An exposed β-strand edge poses an awkward chemical problem: its backbone offers hydrogen bonds to almost any strand, so a binder has to recognize it through the side chains nearby. On this target, a DUF5611 domain-containing protein from the Parcubacteria group, those are a mixture of small, aliphatic and charged groups.

Target sequence: MQNDIREARPSTLGVAHMREEHRNAFASVVAEVGGFTFDQDSSTARLELGATEVVASAHSDDKHEFFKVTTRTKSEIRGVTADSEDILHPDRFRRVLEERKRRALATATGGT

Starting minibinder, 64 residues: MEPYKRVFTLRFNGKTLVFTIENDDDYRRAVKKLDEIYAEFAREDEELAEEFEELIRLFLNLLP

Modelled complex:
């Protein structure tokens, strides 16, 4: 029954893991941008286009909730790769994710 | 406060360069370092310099 599955504890709020609202915001943006394969359990989304892979994920630490976008690119030249990892405040996530998808698509179609 | 940070990991020929970029000065230092490495290769090994230029191109494509 109700073993009060919700215990309101001040310290829990201060060190709580990722809130549902943050996970929902992540999922909503990922779905709206589109093209990503979403893993709900890990709050991770992946898009692979040619030599470029874009991975987005939701995170939190003791002080902040944030999003991360990792872009990995490879050259046909062996041993030549470049990766970026964007650590983003929530209000920047959609713009950055859209931009990373746009650039991955352009690269896959021969632009850039 | 809106912390924003980018970490670039560039791999070339078994070596790894990591740049943490939080502001324009960090970006300028990264570009300067890459230019210095390119110049060293350009003096000694044209093929290596061309391959390093490809790394620079990948890096530039990752910038906003």
């Amino acid at each position: 029954m109700q073993n009060d599955i919700r215990e309101a504890r001040p310290s829990t709020l201060g060190v709580a893991h990722m809130r549902e609202e943050h996970r929902n915001a992540f999922a909503s943006v990922v779905a709206e941008v589109g093209g990503f394969t979403f893993d709900q359990d890990s709050s991770t989304a992946r898009l692979e286009l040619g030599a470029t892979e874009v991975v987005a994920s939701a995170h939190s630490d003791d002080k902040h909730e944030f999003f991360k976008v990792t872009t990995r690119t490879k050259s046909e030249i062996r041993g030549v790769t470049a990766d970026s990892e964007d650590i983003l405040h929530p209000d920047r996530f959609r713009r950055v994710l859209e931009e990373r998808k746009r650039r991955a698509l352009a690269t896959a179609t021969g632009g850039t | 406060m809106e912390p924003y940070k980018r970490v670039f990991t560039l791999r070339f020929n078994g070596k790894t360069l990591v740049f943490t970029i939080e502001n324009d000065d960090d970006y300028r230092r990264a570009v300067k370092k890459l230019d210095e490495i390119y110049a060293e290769f350009a003096r000694e090994d044209e093929e290596l310099a061309e391959e390093f230029e490809e790394l620079i191109r990948l890096f530039l494509n990752l910038l906003p």

Every structure and binding change here comes from computation, and none is measured.

The binder's first strand pairs with the target's backbone from G79 to I87, while its second helix lays L55, L58 and L62 across the neighbouring surface. Mutations are always in the binder, and each mutant is built on and compared with the running best, initially this starting design.

E2Y+L62Q changes an N-terminal glutamate that forms a salt bridge with target R92, and a leucine resting on target T71, A82, D83 and S84. Once the pair is introduced, the predicted interaction weakens greatly. Y2 moves to target H64 and H89, and Q62 hydrogen-bonds to target T73, A82 and S84. Those bonds may not repay the cost of desolvating an amide, though the lost salt bridge could also matter.

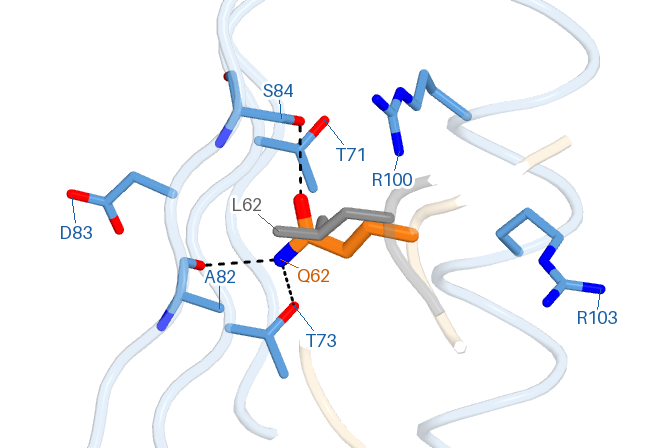
L62Q beside target T71, T73, A82 and S84, with the old side chain gray, the new one orange and target residues blue. Here and below, any dashes link polar atoms that lie close in one sampled model; a bond that most other predictions lack is treated as absent in the text.

E54L+L58M alters the second helix, where E54 hydrogen-bonds to target S75 and L58 covers target V80, T81 and A82. Incorporating both is expected to reduce affinity. L54 keeps contact with target I77 but loses the hydrogen bond, while M58 extends to target T73, K74 and S75. Touching more surface need not mean fitting it better, particularly for a flexible methionine.

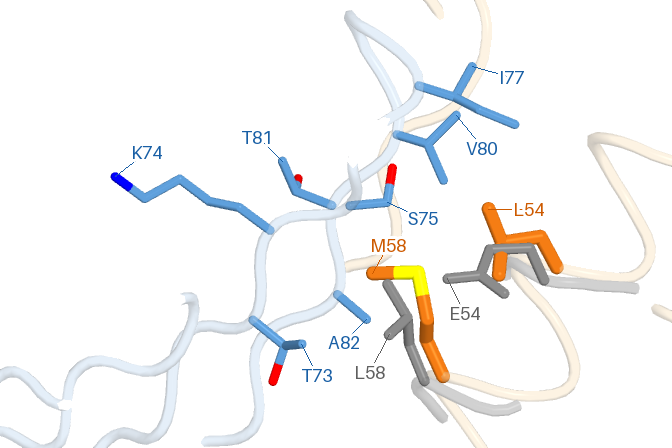
L58M and E54L near target T73, S75, I77 and V80.

M1L+F8V replaces a methionine with no steady target contact and a first-strand phenylalanine lying against target S84. Modelled binding worsens. L1 remains uninvolved and V8 only grazes target D83 and S84, so losing the ring's packing is the likelier cause in this background.

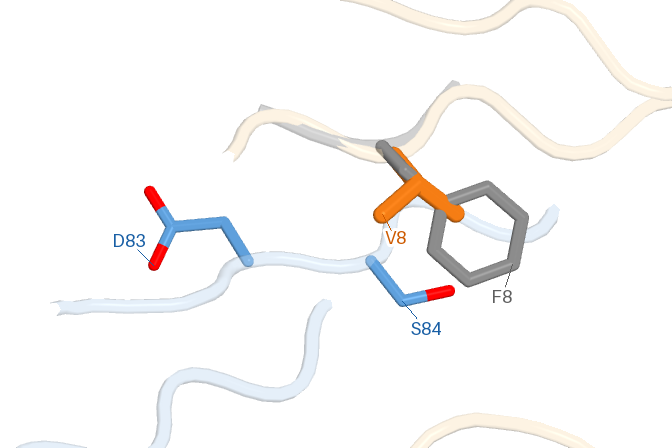
F8V next to target D83 and S84.

R57N+L58V changes neighbours on the second helix: R57, which brushes target T112, and L58, over target V80 to A82. With these in place, the computed interaction weakens sharply, and the binder cannot be placed reliably. Valine is shorter than leucine and less comfortable in a helix, which may contribute.

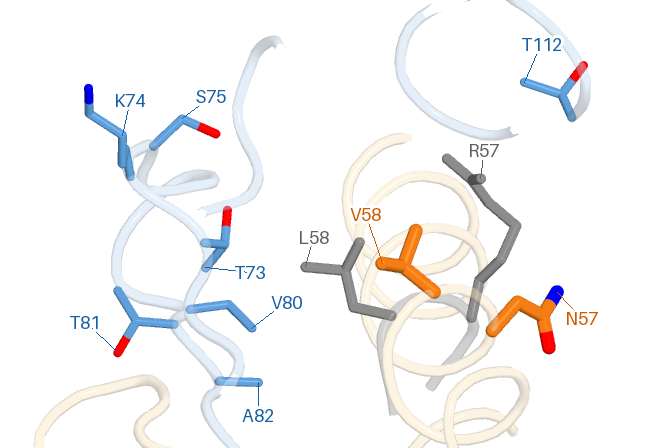
L58V and R57N with target T73, V80, A82 and T112.

N61F+P64N concerns the binder's C-terminal end, where both original residues make backbone hydrogen bonds to target R103. Incorporating them is predicted to boost affinity, and this becomes the running best. Both bonds survive, and F61 adds packing against target R103 and T107, while binder L58 and L62 gain contact with target T73. A ring lying along an arginine is a plausible source of the gain, although N64 may share in it.

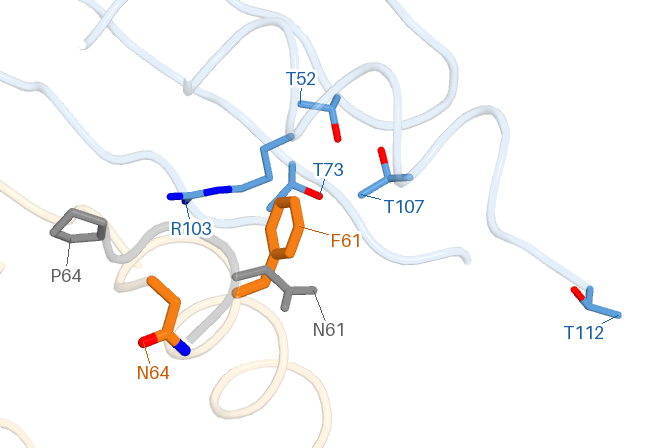
N61F and P64N near target T73, R103 and T107.

E2D+R11N shortens E2, which now makes a backbone hydrogen bond to target R92, and replaces strand residue R11, which pairs with target T81 and forms a salt bridge with target D83. Predicted binding improves, and both mutations are carried forward. D2 forms salt bridges with target R92 and R95 and touches V96 on the same helix. N11 keeps the backbone pairing and trades its salt bridge for another hydrogen bond to target T81. The shorter acid seems well placed for the arginines, but either mutation could be responsible.

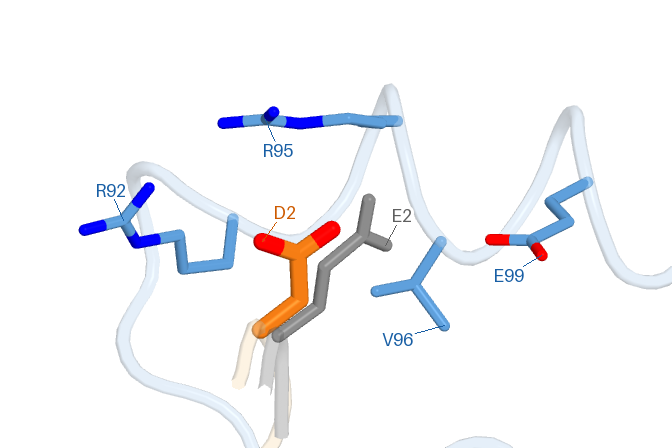
E2D beside target R92, R95 and V96.

L10V+N11D+L55Q+L62F alters strand residues touching target A82 and T81, and helix leucines on target V80 and the patch around T71 and S84. Once these are introduced, the modelled interaction weakens severely, leaving no dependable placement. Disturbed nonpolar packing is a reasonable guess, but there are no contacts to check it against.

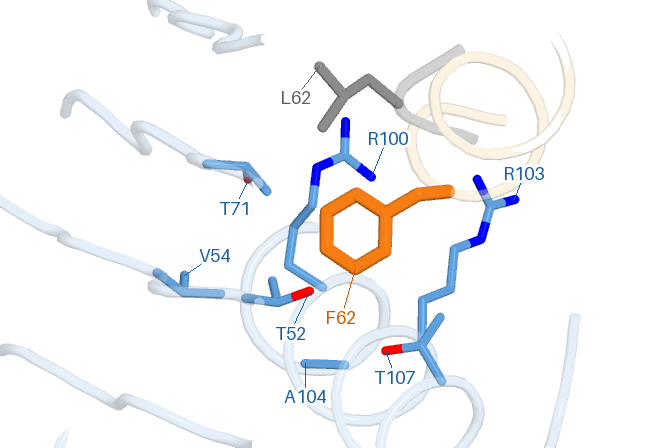
L62F with target T52, T71, R100, R103 and T107.

E54H+L58I replaces the hydrogen-bond partner of target S75 and a leucine now spanning target T73, K74 and V80 to A82. The pair is expected to reduce affinity greatly, and the complex becomes too uncertain to interpret. Isoleucine has leucine's volume but branches closer to the backbone, so shape may matter at 58.

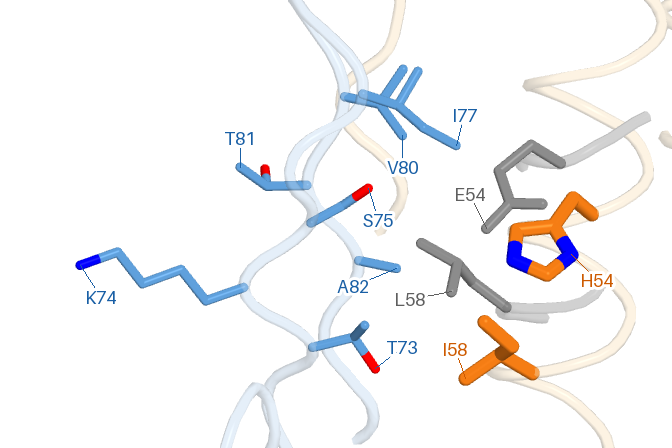
L58I and E54H near target T73, S75, I77 and V80.

V7I+F8V+F41Y+E54A involves V7, backbone-paired with target E85; F8, against target S84; F41, a first-helix residue without steady target contact; and E54, on target S75 and I77. Computed binding improves, making this the running best. I7 keeps the pairing, Y41 stays off the target, and V8 and A54 make only glancing contact. Elsewhere, binder R6 gains packing against target D86, L58 reaches target S75, and L62 regains a backbone hydrogen bond to target R100. Smaller side chains may let their neighbours settle, but F8V also belonged to a losing mutant, so it either depends on context or is outweighed here.

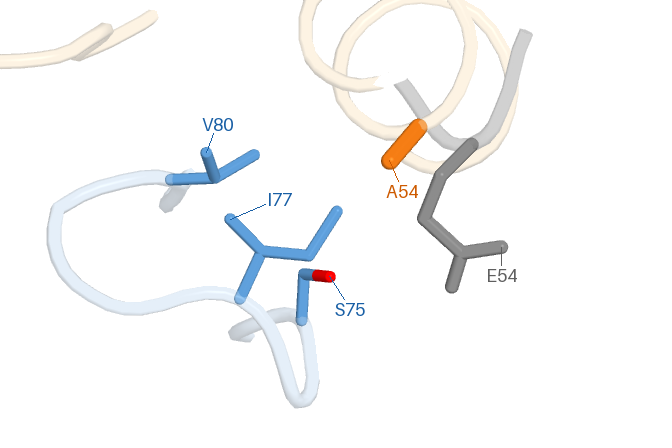
E54A beside target S75, I77 and V80.

R6Y+I7R+L55K+F61Y changes R6, salt-bridged to target D86; I7, paired with target E85; L55, on target V80; and F61, against target T73, R103 and T107. With this set introduced, the predicted interaction weakens drastically, and no trustworthy arrangement emerges. Removing a salt bridge and putting a charge against a valine could each be costly.

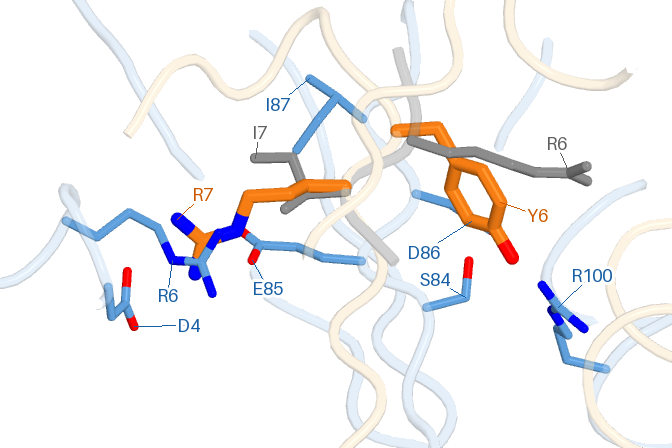
R6Y and I7R, with the mutant laid onto the earlier design's pose, near target E85, D86, I87 and R100.

I7L+A54I swaps the strand partner of target E85 for its isomer and enlarges an alanine that skims target S75, I77 and V80. Incorporating them is predicted to reduce affinity sharply. L7 keeps the backbone pairing and I54 meets target I77, but binder D2 loses target R95 and V96, and Y4 loses its packing against target I87. The local contacts do not explain so large a drop.

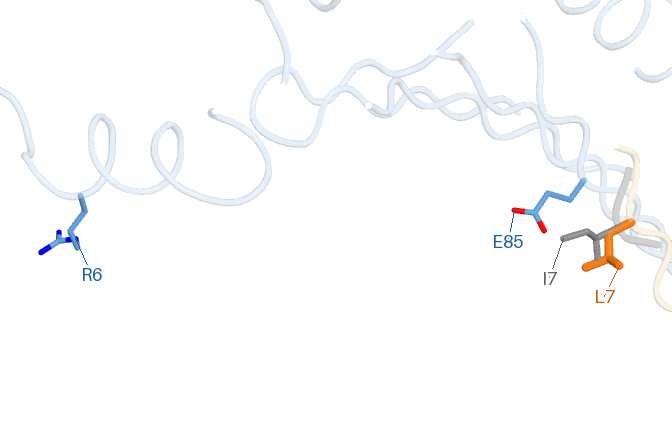
I7L with target R6 and E85.

Y4E+F12L removes two aromatic rings from the first strand: Y4 hydrogen-bonds to target H64 and lies along target I87 to H89, and F12 covers target V80. Modelled binding roughly holds, and the running best is unchanged. E4 and L12 scarcely reach the target, and binder D2 and L10 also shed contacts. Both rings appear dispensable here, though the contacts do not show why so much loss is tolerated.

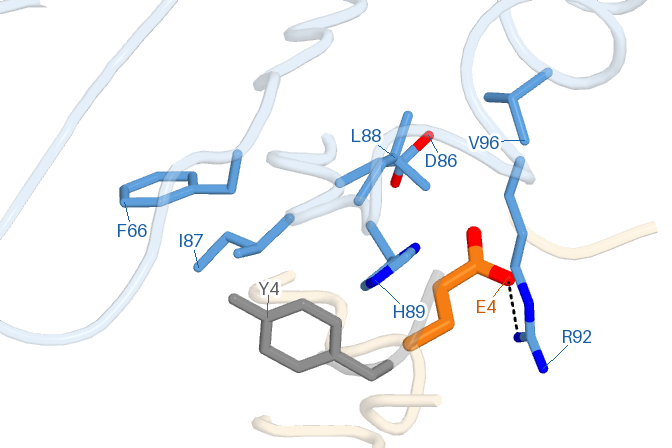
Y4E near target I87, L88, H89 and R92.

D2Y+Y4L+R6M+L62V replaces the salt-bridge partners of target R92, R95 and D86, the tyrosine beside target H64, and the leucine over target T71 and A82. Once these are introduced, the computed interaction weakens greatly, with no credible binding geometry. Losing charge pairing while shortening a central leucine probably removes too much at once.

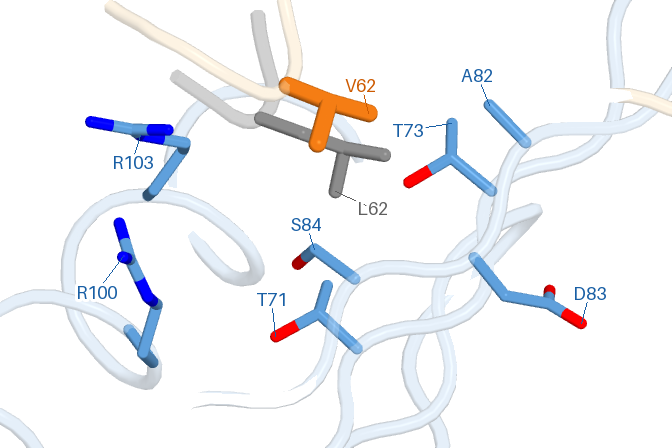
L62V with target T71, T73, A82 and S84.

V8D+L58V changes a valine just within reach of target D83 and S84, and the leucine bridging target T73 to S75 and V80 to A82. Incorporating the pair is expected to cut affinity steeply. D8 gains a hydrogen bond to target S84, but V58 only brushes target T73 and A82. Lost packing at 58 fits the earlier L58V mutant, and an acid near target D83 may add a penalty.

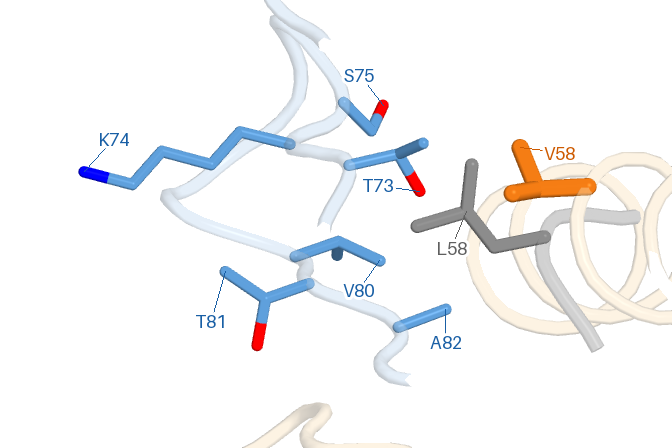
L58V beside target T73, S75, V80 and A82.

R6K+L17M exchanges the arginine that lies against target D86 and pairs with its charge, along with a second-strand leucine that has no steady target contact. Predicted binding worsens greatly. K6 keeps the salt bridge, still near the like charge of target R100, but loses the packing, and binder D2 and P3 lose contacts too. The flat guanidinium may supply something charge alone cannot, or M17 may disturb the binder's own fold.

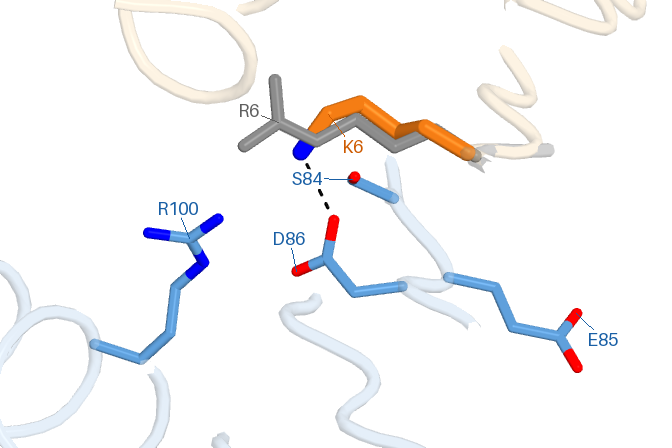
R6K near target D86 and R100.

K5D+I7N+E51D+L62A alters the strand partners of target I87 and E85, a helix glutamate touching target I77, and the leucine on target T71, T73 and A82 to S84. With these in place, the modelled interaction weakens severely, and the binder's position is unresolved. Aspartate and asparagine are poor strand formers, and alanine probably leaves much of the leucine's space empty.

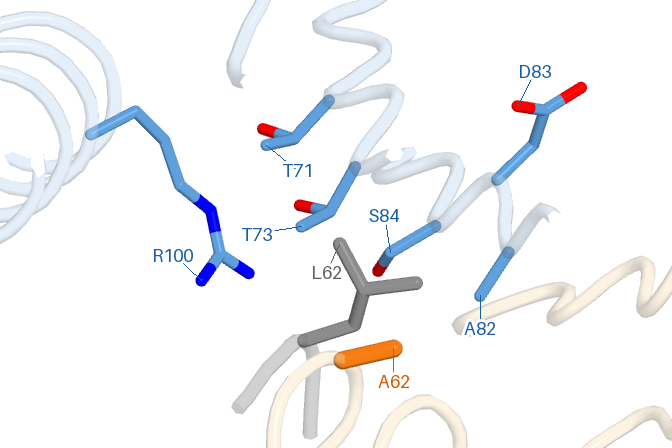
L62A with target T71, T73, A82 and S84.

E51N+L58I changes the glutamate against target I77 and the leucine spanning target T73 to S75 and V80 to A82. Incorporating both is predicted to reduce affinity greatly. N51 still touches target I77, whereas I58 retains only target T73, and binder D2 loses contacts with the target helix. The shrunken footprint again suggests that β-branching suits position 58 poorly.

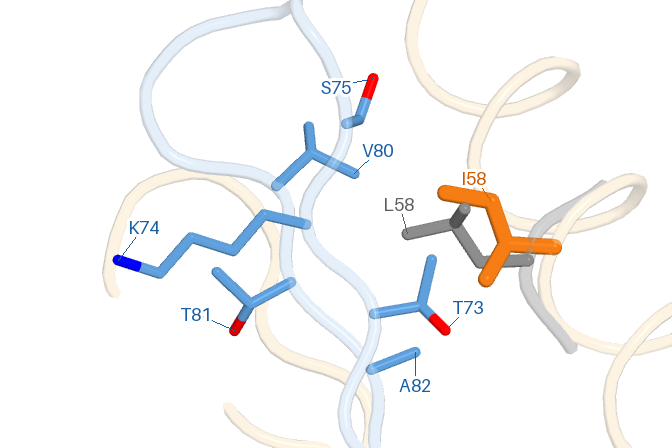
L58I beside target T73, S75, V80 and A82.

D2I+K5I+A54Y+N64F replaces D2, at target R92 and R95; K5, paired with target I87; A54, near target S75; and N64, backbone-bonded to target R103. Computed binding worsens sharply, and the binder shifts on the target. I2 turns to target H64 and F66, Y54 finds no steady partner, and I5 and F64 keep their backbone bonds, while binder Y4 loses its pairing with target I87. Removing the acid may release the N-terminus from the arginines.

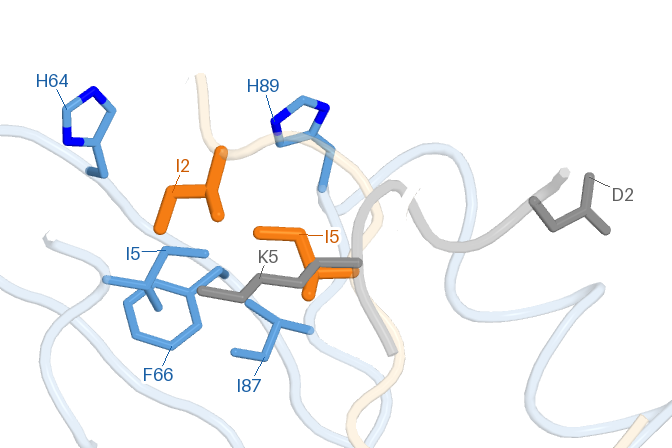
D2I and K5I, with the old binder laid onto the new pose, near target H64, F66, I87 and H89.

The overall best design is E2D+V7I+F8V+R11N+F41Y+E54A+N61F+P64N. Its interface is modelled with confidence, and it is predicted to bind far better than the start.

Final sequence: MDPYKRIVTLNFNGKTLVFTIENDDDYRRAVKKLDEIYAEYAREDEELAEEFEALIRLFLFLLN

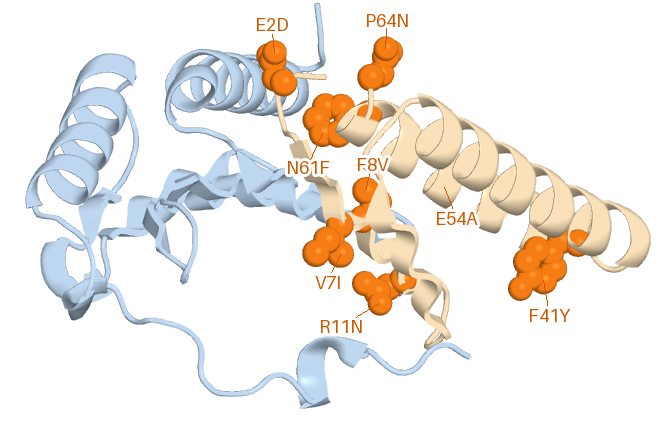
The whole final complex, with the target pale blue, the binder pale orange and side chains that differ from the start as orange spheres.

The predictions favor a binder that pairs residues 4 to 13 with the target's edge from G79 to I87 and covers the adjoining surface with a nonpolar helix face. That face carries leucines at 55, 58 and 62, over target V80, A82, T71 and T73, and a phenylalanine at 61 against target R103 and T107. Toward the N-terminus, they favor aspartate at 2 for target R92 and R95, arginine at 6 for target D86, and a β-branched residue at 7. Asparagine at 11 and alanine at 54 are compatible with this interface, while the rings at 4 and 12 seem negotiable.

Because the mutations always come in groups, each preference is an inference. The most consistent is to keep leucine at 58 and 62, since every mutant replacing either fares worse, whether the substitute is shorter, β-branched, larger or polar. The predictions also argue against bulky residues at 54, polar ones at 55, losing the acid at 2, and assuming that lysine can stand in for arginine at 6.